# Side-chain swaps in a nanobody against a peptidase S24/S26A/S26B/S26C domain-containing protein

The target, from Pseudomonadota: MSGGGCSELEPYALQVKGDSMSPEFWDGCIIIIDPGAQAVNGAYVVIDYDGDTIFRQFIVEGERRYLKALNEEYPVTELTGSFNVRGIVVQRAGRRRSQHKHCV

The starting nanobody binder (both chains numbered sequentially): QVQLQESGGGLVQPGGSLRLSCAASGFPFRLYLMRWYRQAPGEEREFVAFISGSSSTINYADSVKGRFTISRDNGKNTLYLQMNSLKPEDTAVYFCVAAVGEDKYSWGQGTQVTVSS

The two are predicted to dock like this:
Amino acid sequence: MSGGGCSELEPYALQVKGDSMSPEFWDGCIIIIDPGAQAVNGAYVVIDYDGDTIFRQFIVEGERRYLKALNEEYPVTELTGSFNVRGIVVQRAGRRRSQHKHCV
Amino acid sequence: QVQLQESGGGLVQPGGSLRLSCAASGFPFRLYLMRWYRQAPGEEREFVAFISGSSSTINYADSVKGRFTISRDNGKNTLYLQMNSLKPEDTAVYFCVAAVGEDKYSWGQGTQVTVSS
């Protein structure tokens, strides 16, 4: 059984592009991805789905799975086909610190 | 599978009020952006109102601001449109709409609102 769904087991950095995970993960901030961690309900994931690599919150409802943006102007997407979770976010780095729970 | 059923339309006099309902099923309603659109005879569909899953973001078309109120009850999987101070130009079929992806929408069948003296 391969671990984490990725070939790499060490955490790595990615830069967030766009505002779909604003305000918590603003455009340009750096996130640290753990490719060995298992995605659970509520985790923030970098995921391959439907030909794209995107950053979303992973939501589990019964046997169904969804990708939700923290920016409430973005639509939710149901995962109905093949997908690959590249890993989960374990840290955010960058200019702004996260402290705004009321934004969600 | 997304299912949307509008109700509450009818015939009303100018200045009157109606409350539209949209019963939703087949998806976790609370996660989904919801909208009302309307279509008058011979015209294209027109945006009326938008509400986010948590109701934290709400927007209206300029033509209905101050007269219409969008709301949702996530416990009952129901979207509402309270329409006050109705005018003849509000006459249209009103549609409940769920955003099911980027530029992807699921539409209800619509409910007729007719404002006539």

All structures and outcomes here come from computational prediction of the binding interface, not from measurement.

## Step 1: Pro28Thr/Leu33Pro/Glu102Gly

In the binder's CDR1, Pro28 rests on target Tyr66, and Leu33 lies against target Glu73, Tyr74 and Pro75. Glu102, in CDR3, only grazes target Pro75. As far as predicted binding goes, this triple swap is severely detrimental, and the starting design remains the incumbent.

The variant has no reliable placement on the target. Proline at 33 could distort the backbone, but the three swaps cannot be judged separately.

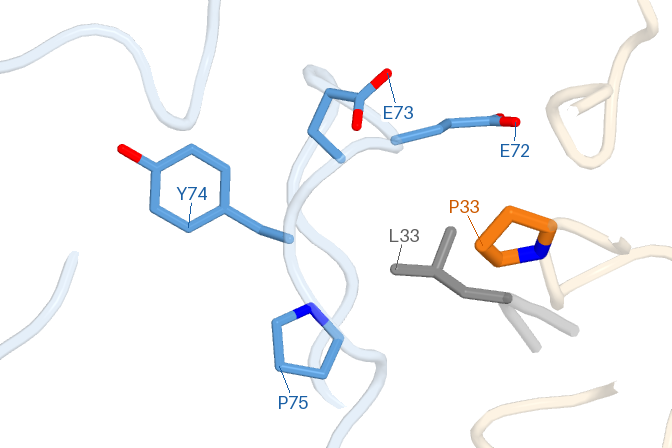
Leu33Pro beside target Glu72, Glu73, Tyr74 and Pro75, with the old side chain gray, the new one orange and target residues blue. These views use one predicted model apiece and draw its polar contacts as dashes; a bond that most other predictions lack is treated as absent in the text.

## Step 2: Pro28Met/Phe50Asp/Thr57Arg

Binder Pro28 contacts target Tyr66, while CDR2 residues Phe50 and Thr57 brush target Glu72 and Glu73, respectively. Given these swaps, predicted binding drops sharply, and they are discarded.

Met28 reaches target Glu61 as well as Tyr66, and Arg57 forms a salt bridge with Glu73. However, binder Asp50 finds no lasting partner, Arg30 loses its salt bridge to target Glu61, and Leu33 leaves target Glu73 and Tyr74. These losses may outweigh the gains.

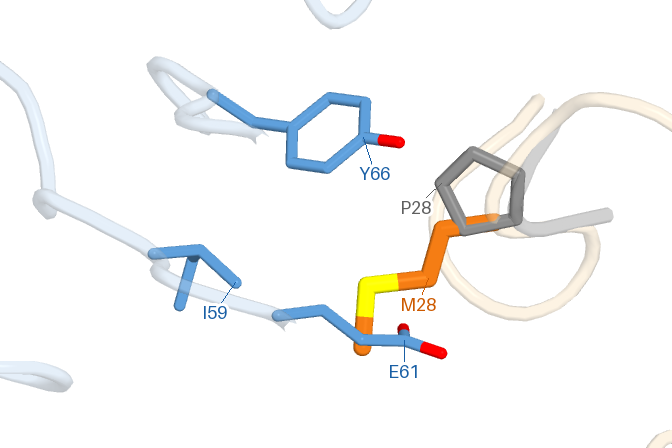
Pro28Met with target Ile59, Glu61 and Tyr66.

## Step 3: Ser52Arg

Binder Ser52, in CDR2, sits against target Glu72 and hydrogen-bonds to it. The swap is a large predicted regression from the incumbent and is rejected.

No dependable bound arrangement emerges. Although arginine complements glutamate in charge, it is probably too long for a site where serine already reaches the partner.

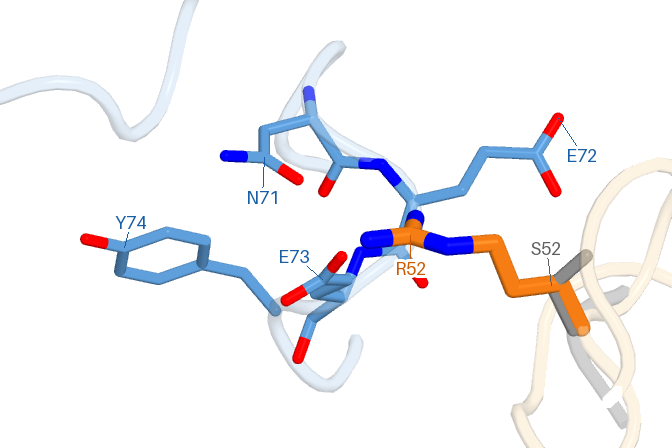
Ser52Arg laid onto the earlier design's pose, with target Asn71, Glu72, Glu73 and Tyr74.

## Step 4: Tyr32Phe

Tyr32, in the binder's CDR1, leans on target Val76. The computed effect of this swap on binding is strongly unfavorable, so tyrosine stays.

The variant cannot be placed on the target with confidence. Only a hydroxyl is removed, and it has no apparent hydrogen bond to the target, so the contacts leave the loss unexplained.

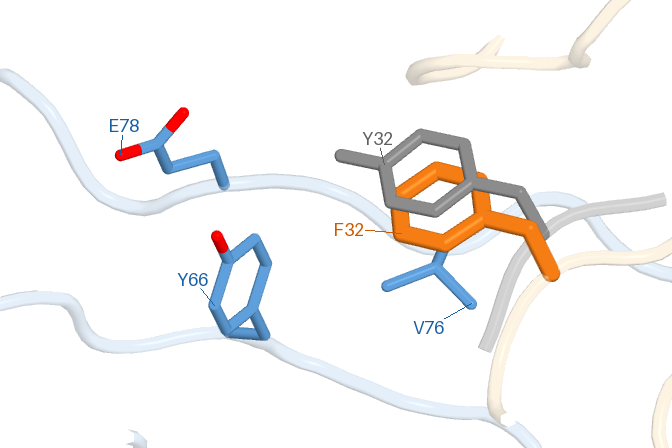
Tyr32Phe with target Tyr66, Val76 and Glu78.

## Step 5: Ser52Tyr

Tyrosine replaces binder Ser52, the hydrogen-bond partner of target Glu72. Predicted affinity turns out lower, and the incumbent stands.

The binder shifts. Tyr52 contacts target Asn71 and Glu72, hydrogen-bonding to the former and to the backbone of the latter. Binder Leu31 gains target Ile59, but Leu33 trades target Tyr74 and Pro75 for Glu72, and binder Ser54 loses a hydrogen bond to Glu72. As with arginine, bulk seems the likely problem.

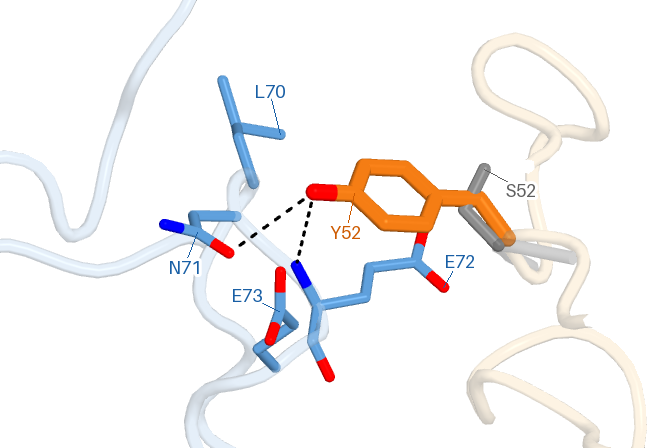
Ser52Tyr with target Leu70, Asn71, Glu72 and Glu73, the old binder laid onto the new pose.

## Step 6: Arg30Tyr

Arg30, in the binder's CDR1, makes a salt bridge with target Glu61. Carrying this swap, the modelled complex appears more stable, and the variant becomes the incumbent.

Tyr30 both hydrogen-bonds to Glu61 and packs against it, and binder Pro28 now touches Glu61 too. Exposed salt bridges often contribute little because water competes for both charges. A ring that covers surface while keeping a polar bond plausibly offers more.

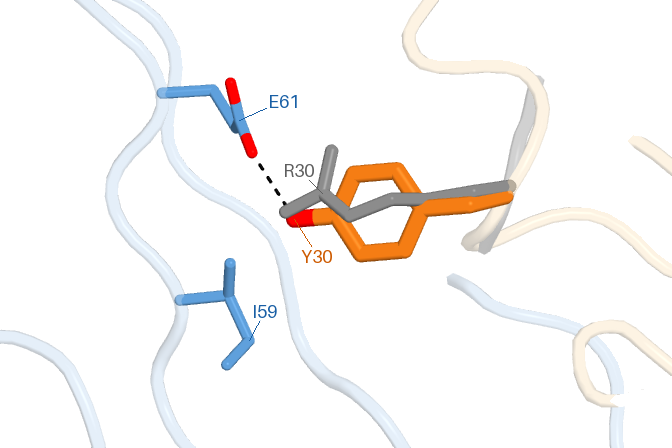
Arg30Tyr with target Ile59 and Glu61.

## Step 7: Gly26Val

The backbone of binder Gly26, in CDR1, hydrogen-bonds to target Arg64. For predicted binding, the swap is detrimental, and glycine is retained.

Val26 has no persistent target contact, although binder Phe27 gains a backbone hydrogen bond to target Tyr66. Glycine allows backbone angles that branched valine resists, and the Arg64 bond may depend on them.

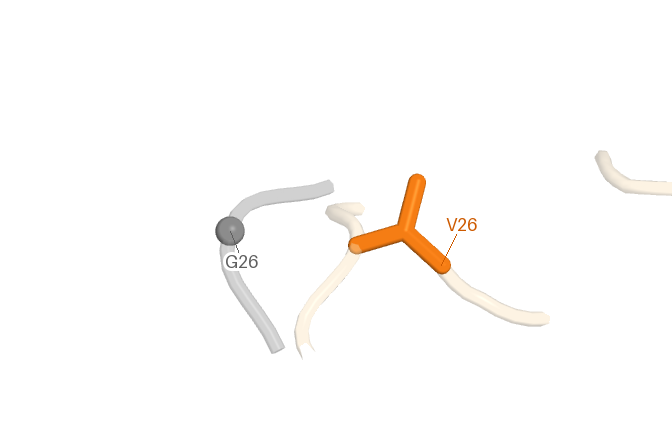
Gly26Val, with no target residue near enough to be drawn.

## Step 8: Glu102Phe

Binder Glu102 makes only glancing contact with target Pro75. With this swap, computed binding falls steeply, and the incumbent is unchanged.

Phe102 engages Pro75 no more closely. In the binder's CDR2, Gly53 gains a backbone hydrogen bond to target Glu72 while Ser56 loses its bond to that residue. The ring adds no evident packing, but these changes hardly account for so large a loss.

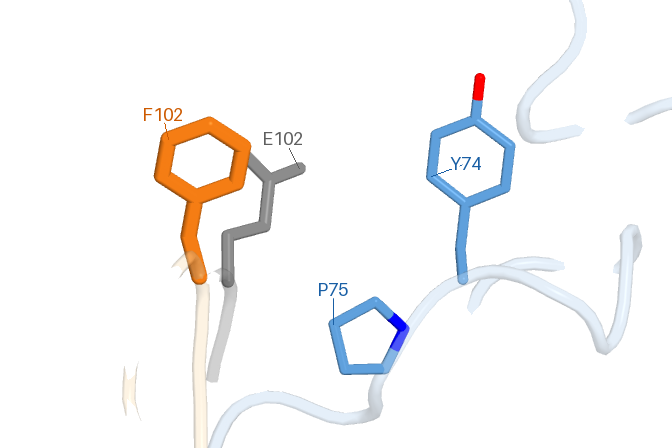
Glu102Phe with target Tyr74 and Pro75.

## Step 9: Leu33Ile

In the incumbent, binder Leu33 lies against target Tyr74 and Pro75. The swap is a predicted improvement and is carried forward alongside Tyr30.

Ile33 keeps both contacts and adds target Glu73. Isoleucine matches leucine in size but branches closer to the backbone, a shape that seems to fit this target loop more snugly.

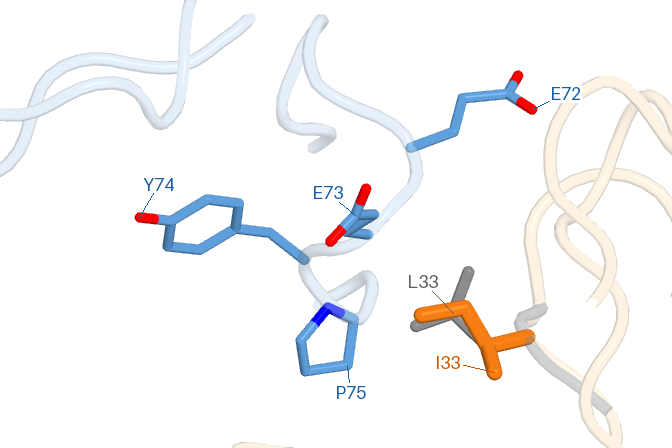
Leu33Ile with target Glu72, Glu73, Tyr74 and Pro75.

## Step 10: Phe27Met/Thr57Lys/Val100Ile

Binder Thr57 rests on target Glu73. Phe27 in CDR1 and Val100 in CDR3 merely skim target Arg64 and Val76, respectively. The predicted effect on binding is favorable, and all three swaps join the incumbent.

Lys57 still packs against Glu73 and adds a salt bridge to it, plus a hydrogen bond to target Asn71. Met27 and Ile100 remain peripheral, and binder Tyr32 loses a contact with target Tyr66. Lysine suits this acidic loop, but its contribution is not isolated, and arginine made a similar bridge in the losing variant of step 2.

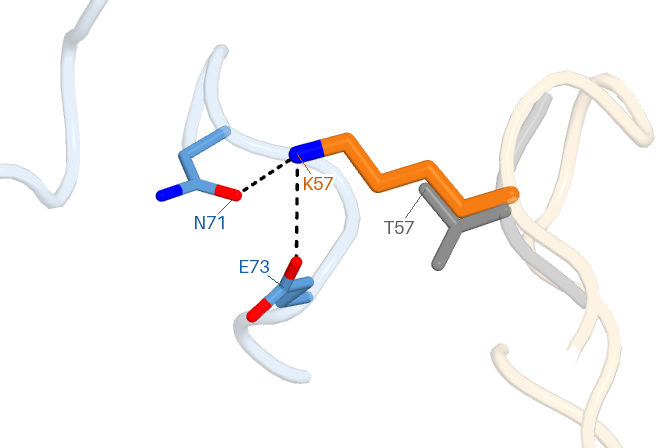
Thr57Lys with target Asn71 and Glu73.

## Step 11: Ser56Lys

Binder Ser56, in CDR2, hydrogen-bonds to target Glu72. Expected affinity turns out essentially unchanged, so the incumbent is kept.

Lys56 loses the bond and only brushes Glu72. Either the bond is dispensable or general attraction to the acidic loop compensates for it.

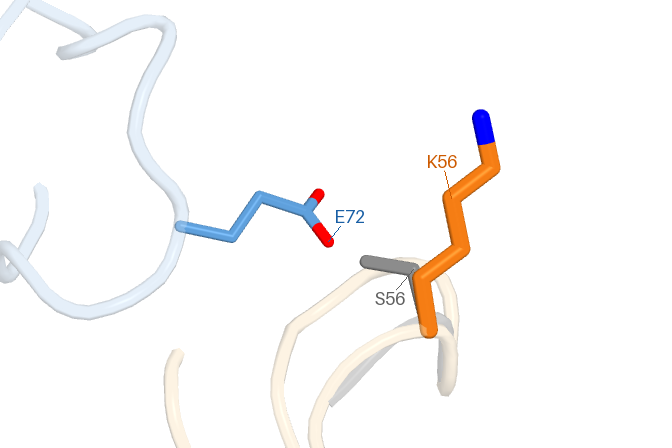
Ser56Lys with target Glu72.

## Step 12: Tyr32Phe

This swap returns on the current incumbent, where binder Tyr32 contacts target Val76. The predicted complex appears less stable, and tyrosine is kept.

The penalty is milder than in step 4, and Phe32 touches target Tyr66 as well as Val76. Both comparisons favor the hydroxyl, perhaps for a role within the binder, though the contacts do not show why.

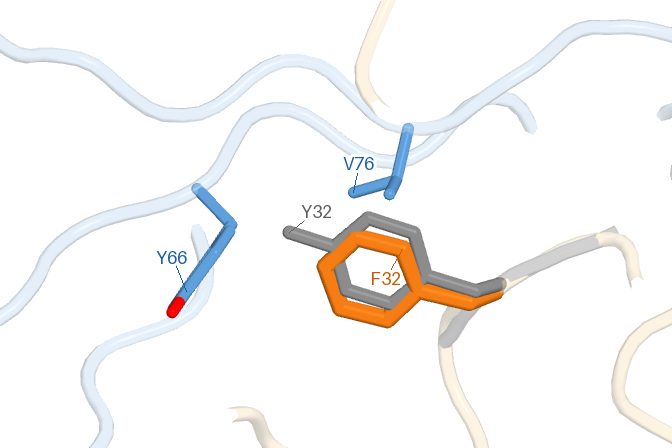
Tyr32Phe with target Tyr66 and Val76.

## Step 13: Ser55Gly

Ser55, in the binder's CDR2, lies at the fringe of target Glu72. As far as modelled binding goes, the swap is about neutral, and it is not adopted.

Gly55 is equally marginal to the interface, which suggests that this serine side chain contributes little.

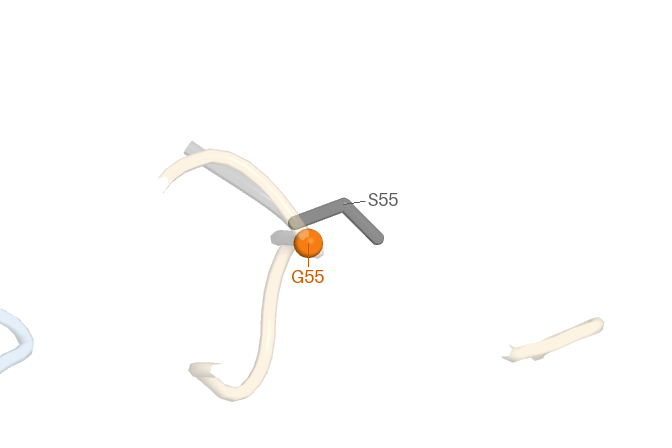
Ser55Gly, with no target residue close enough to appear.

## Step 14: Pro28Gly/Phe50Thr/Ser52Val

Binder Pro28 nestles against target Glu61 and Tyr66, Phe50 grazes target Glu72 and Glu73, and Ser52 hydrogen-bonds to Glu72. Predicted binding drops a long way, and the set is rejected.

Gly28 scarcely reaches Tyr66, Thr50 has no consistent contact, and Val52 touches Glu72 without a hydrogen bond. Binder Met27 gains packing on target Arg64 and a backbone bond to Tyr66, but Gly26 loses its bond to Arg64. Weakening both CDR1 and CDR2 probably costs more than Met27 recovers.

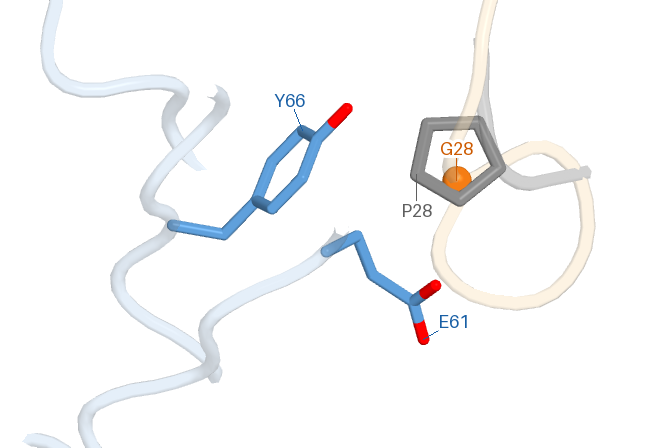
Pro28Gly with target Glu61 and Tyr66.

## Step 15: Gly101Ile

Gly101, in the binder's CDR3, lightly touches target Pro75 and Val76. The swap marks a major computed regression from the incumbent, which stays.

Ile101 holds no regular target contact despite its size. The loop may need glycine's flexibility or compactness, but the contacts alone do not settle this.

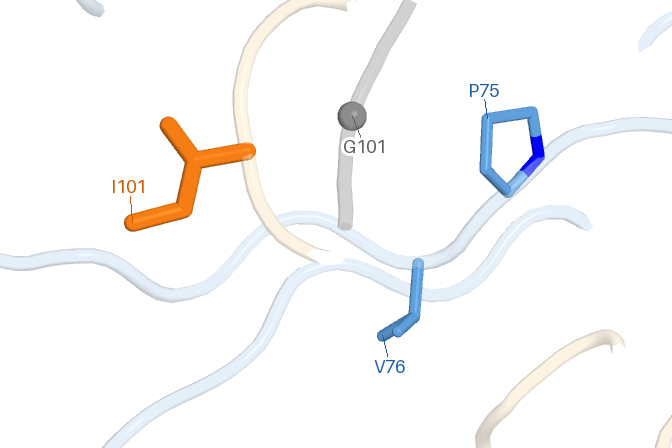
Gly101Ile with target Pro75 and Val76.

## Step 16: Leu31Tyr/Tyr32Asp/Ser56Thr

Binder Leu31, in CDR1, sits among target Ile59, Tyr66, Lys68 and Val76. Binder Tyr32 also touches Val76, and Ser56 bonds to target Glu72. The predicted effect on binding is highly unfavorable, and none of the swaps is kept.

The binding arrangement becomes uncertain. Tyr31 might crowd this largely nonpolar patch, and Asp32 would put a charge beside it, but neither can be singled out.

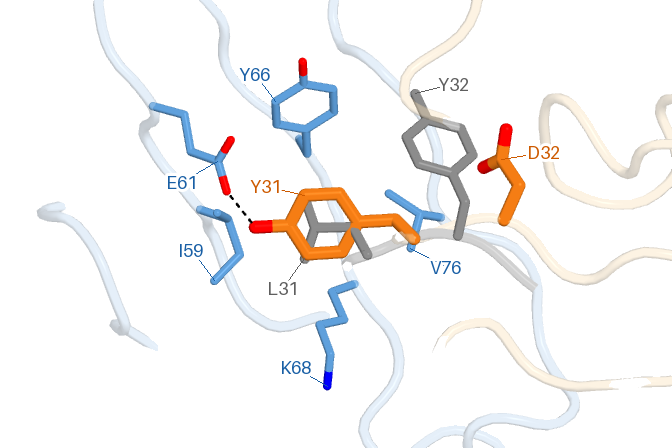
Leu31Tyr/Tyr32Asp with target Ile59, Glu61, Tyr66, Lys68 and Val76.

## Step 17: Pro28Leu/Tyr32Phe/Lys57Val

Binder Pro28 contacts target Glu61 and Tyr66, Tyr32 contacts target Val76, and Lys57 links to target Asn71 and Glu73. Computed affinity comes out lower, leaving the incumbent in place.

Leu28 keeps proline's contacts and adds a backbone hydrogen bond to Tyr66. Phe32 touches Tyr66 and Val76, and binder Gly53 gains a backbone bond to target Glu72. However, Val57 keeps only the packing on Glu73, and binder Tyr30 lets go of Glu61. These losses may matter, although Tyr32Phe is unfavorable even alone.

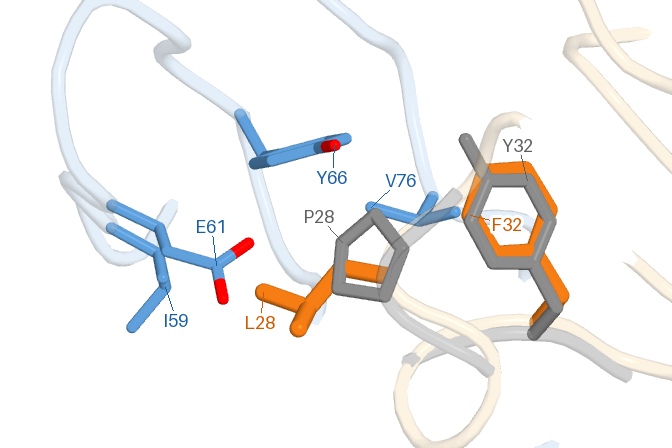
Pro28Leu/Tyr32Phe with target Ile59, Glu61, Tyr66 and Val76.

## Step 18: Pro28Gly/Ile33Val/Ala99Asp

Binder Pro28 lies against target Glu61 and Tyr66, and Ile33 against target Glu73 and Tyr74. Ala99, in CDR3, skims target Pro75 and Val76. With these swaps the modelled complex appears far less stable, and the incumbent holds.

Gly28 retains only a faint contact with Tyr66, while Val33 and Asp99 both settle on Pro75. As in step 14, binder Gly26 loses its bond to target Arg64, hinting that proline helps shape CDR1. Binder Glu102 also comes near target Asp50, a potentially repulsive pairing.

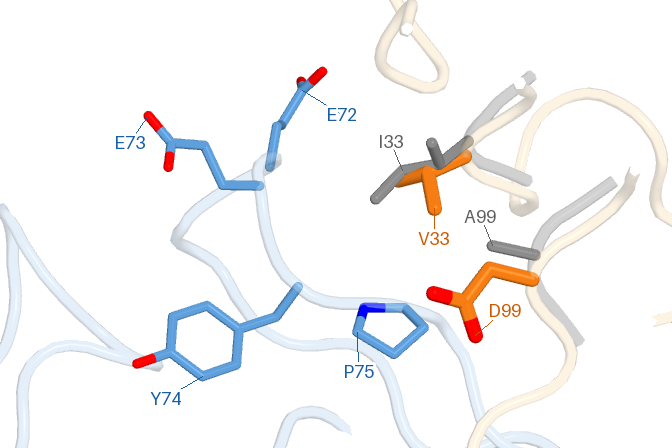
Ile33Val/Ala99Asp with target Glu72, Glu73, Tyr74 and Pro75.

## The final design

The best design is the one from step 10, carrying Phe27Met/Arg30Tyr/Leu33Ile/Thr57Lys/Val100Ile. Its interface is modelled with confidence, and it is predicted to bind far better than the start.

Its sequence: QVQLQESGGGLVQPGGSLRLSCAASGMPFYLYIMRWYRQAPGEEREFVAFISGSSSKINYADSVKGRFTISRDNGKNTLYLQMNSLKPEDTAVYFCVAAIGEDKYSWGQGTQVTVSS

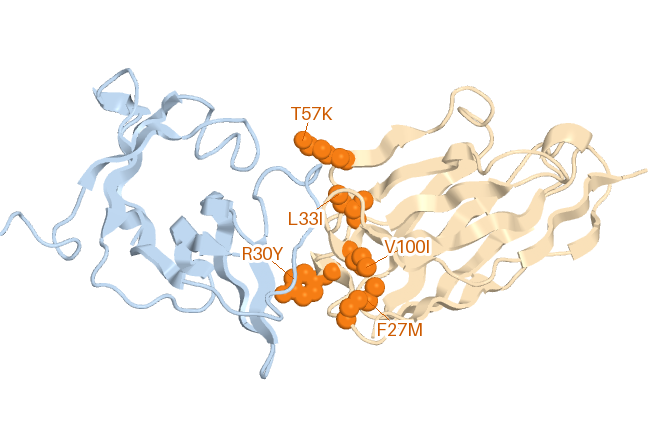
The whole final complex, with the target pale blue, the binder pale orange and side chains that differ from the start as orange spheres.

## What this target wants from a binder

On the target's strands, the predictions favor close packing by CDR1. Binder Leu31 covers target Ile59, Tyr66, Lys68 and Val76, flanked by binder Pro28 and Tyr32. Target Glu61 is better served by tyrosine than arginine at binder position 30, and glycine at 26 preserves the backbone bond to target Arg64.

Along the target loop from Asn71 to Val76, they favor isoleucine at binder position 33 and small hydrogen-bond donors around target Glu72. That role falls to binder Ser52 and Ser54, while positions 55 and 56 each tolerate the single swap tried. Binder Lys57 complements target Asn71 and Glu73, though its benefit is seen only together with other swaps.

The predictions argue against bulk at binder position 52, removing the Tyr32 hydroxyl, and placing valine at 26, isoleucine at 101 or phenylalanine at 102. Every variant that replaces Pro28 also fares worse, although each carries other swaps. Overall, they favor side chains that tighten existing contacts without disturbing their neighbors.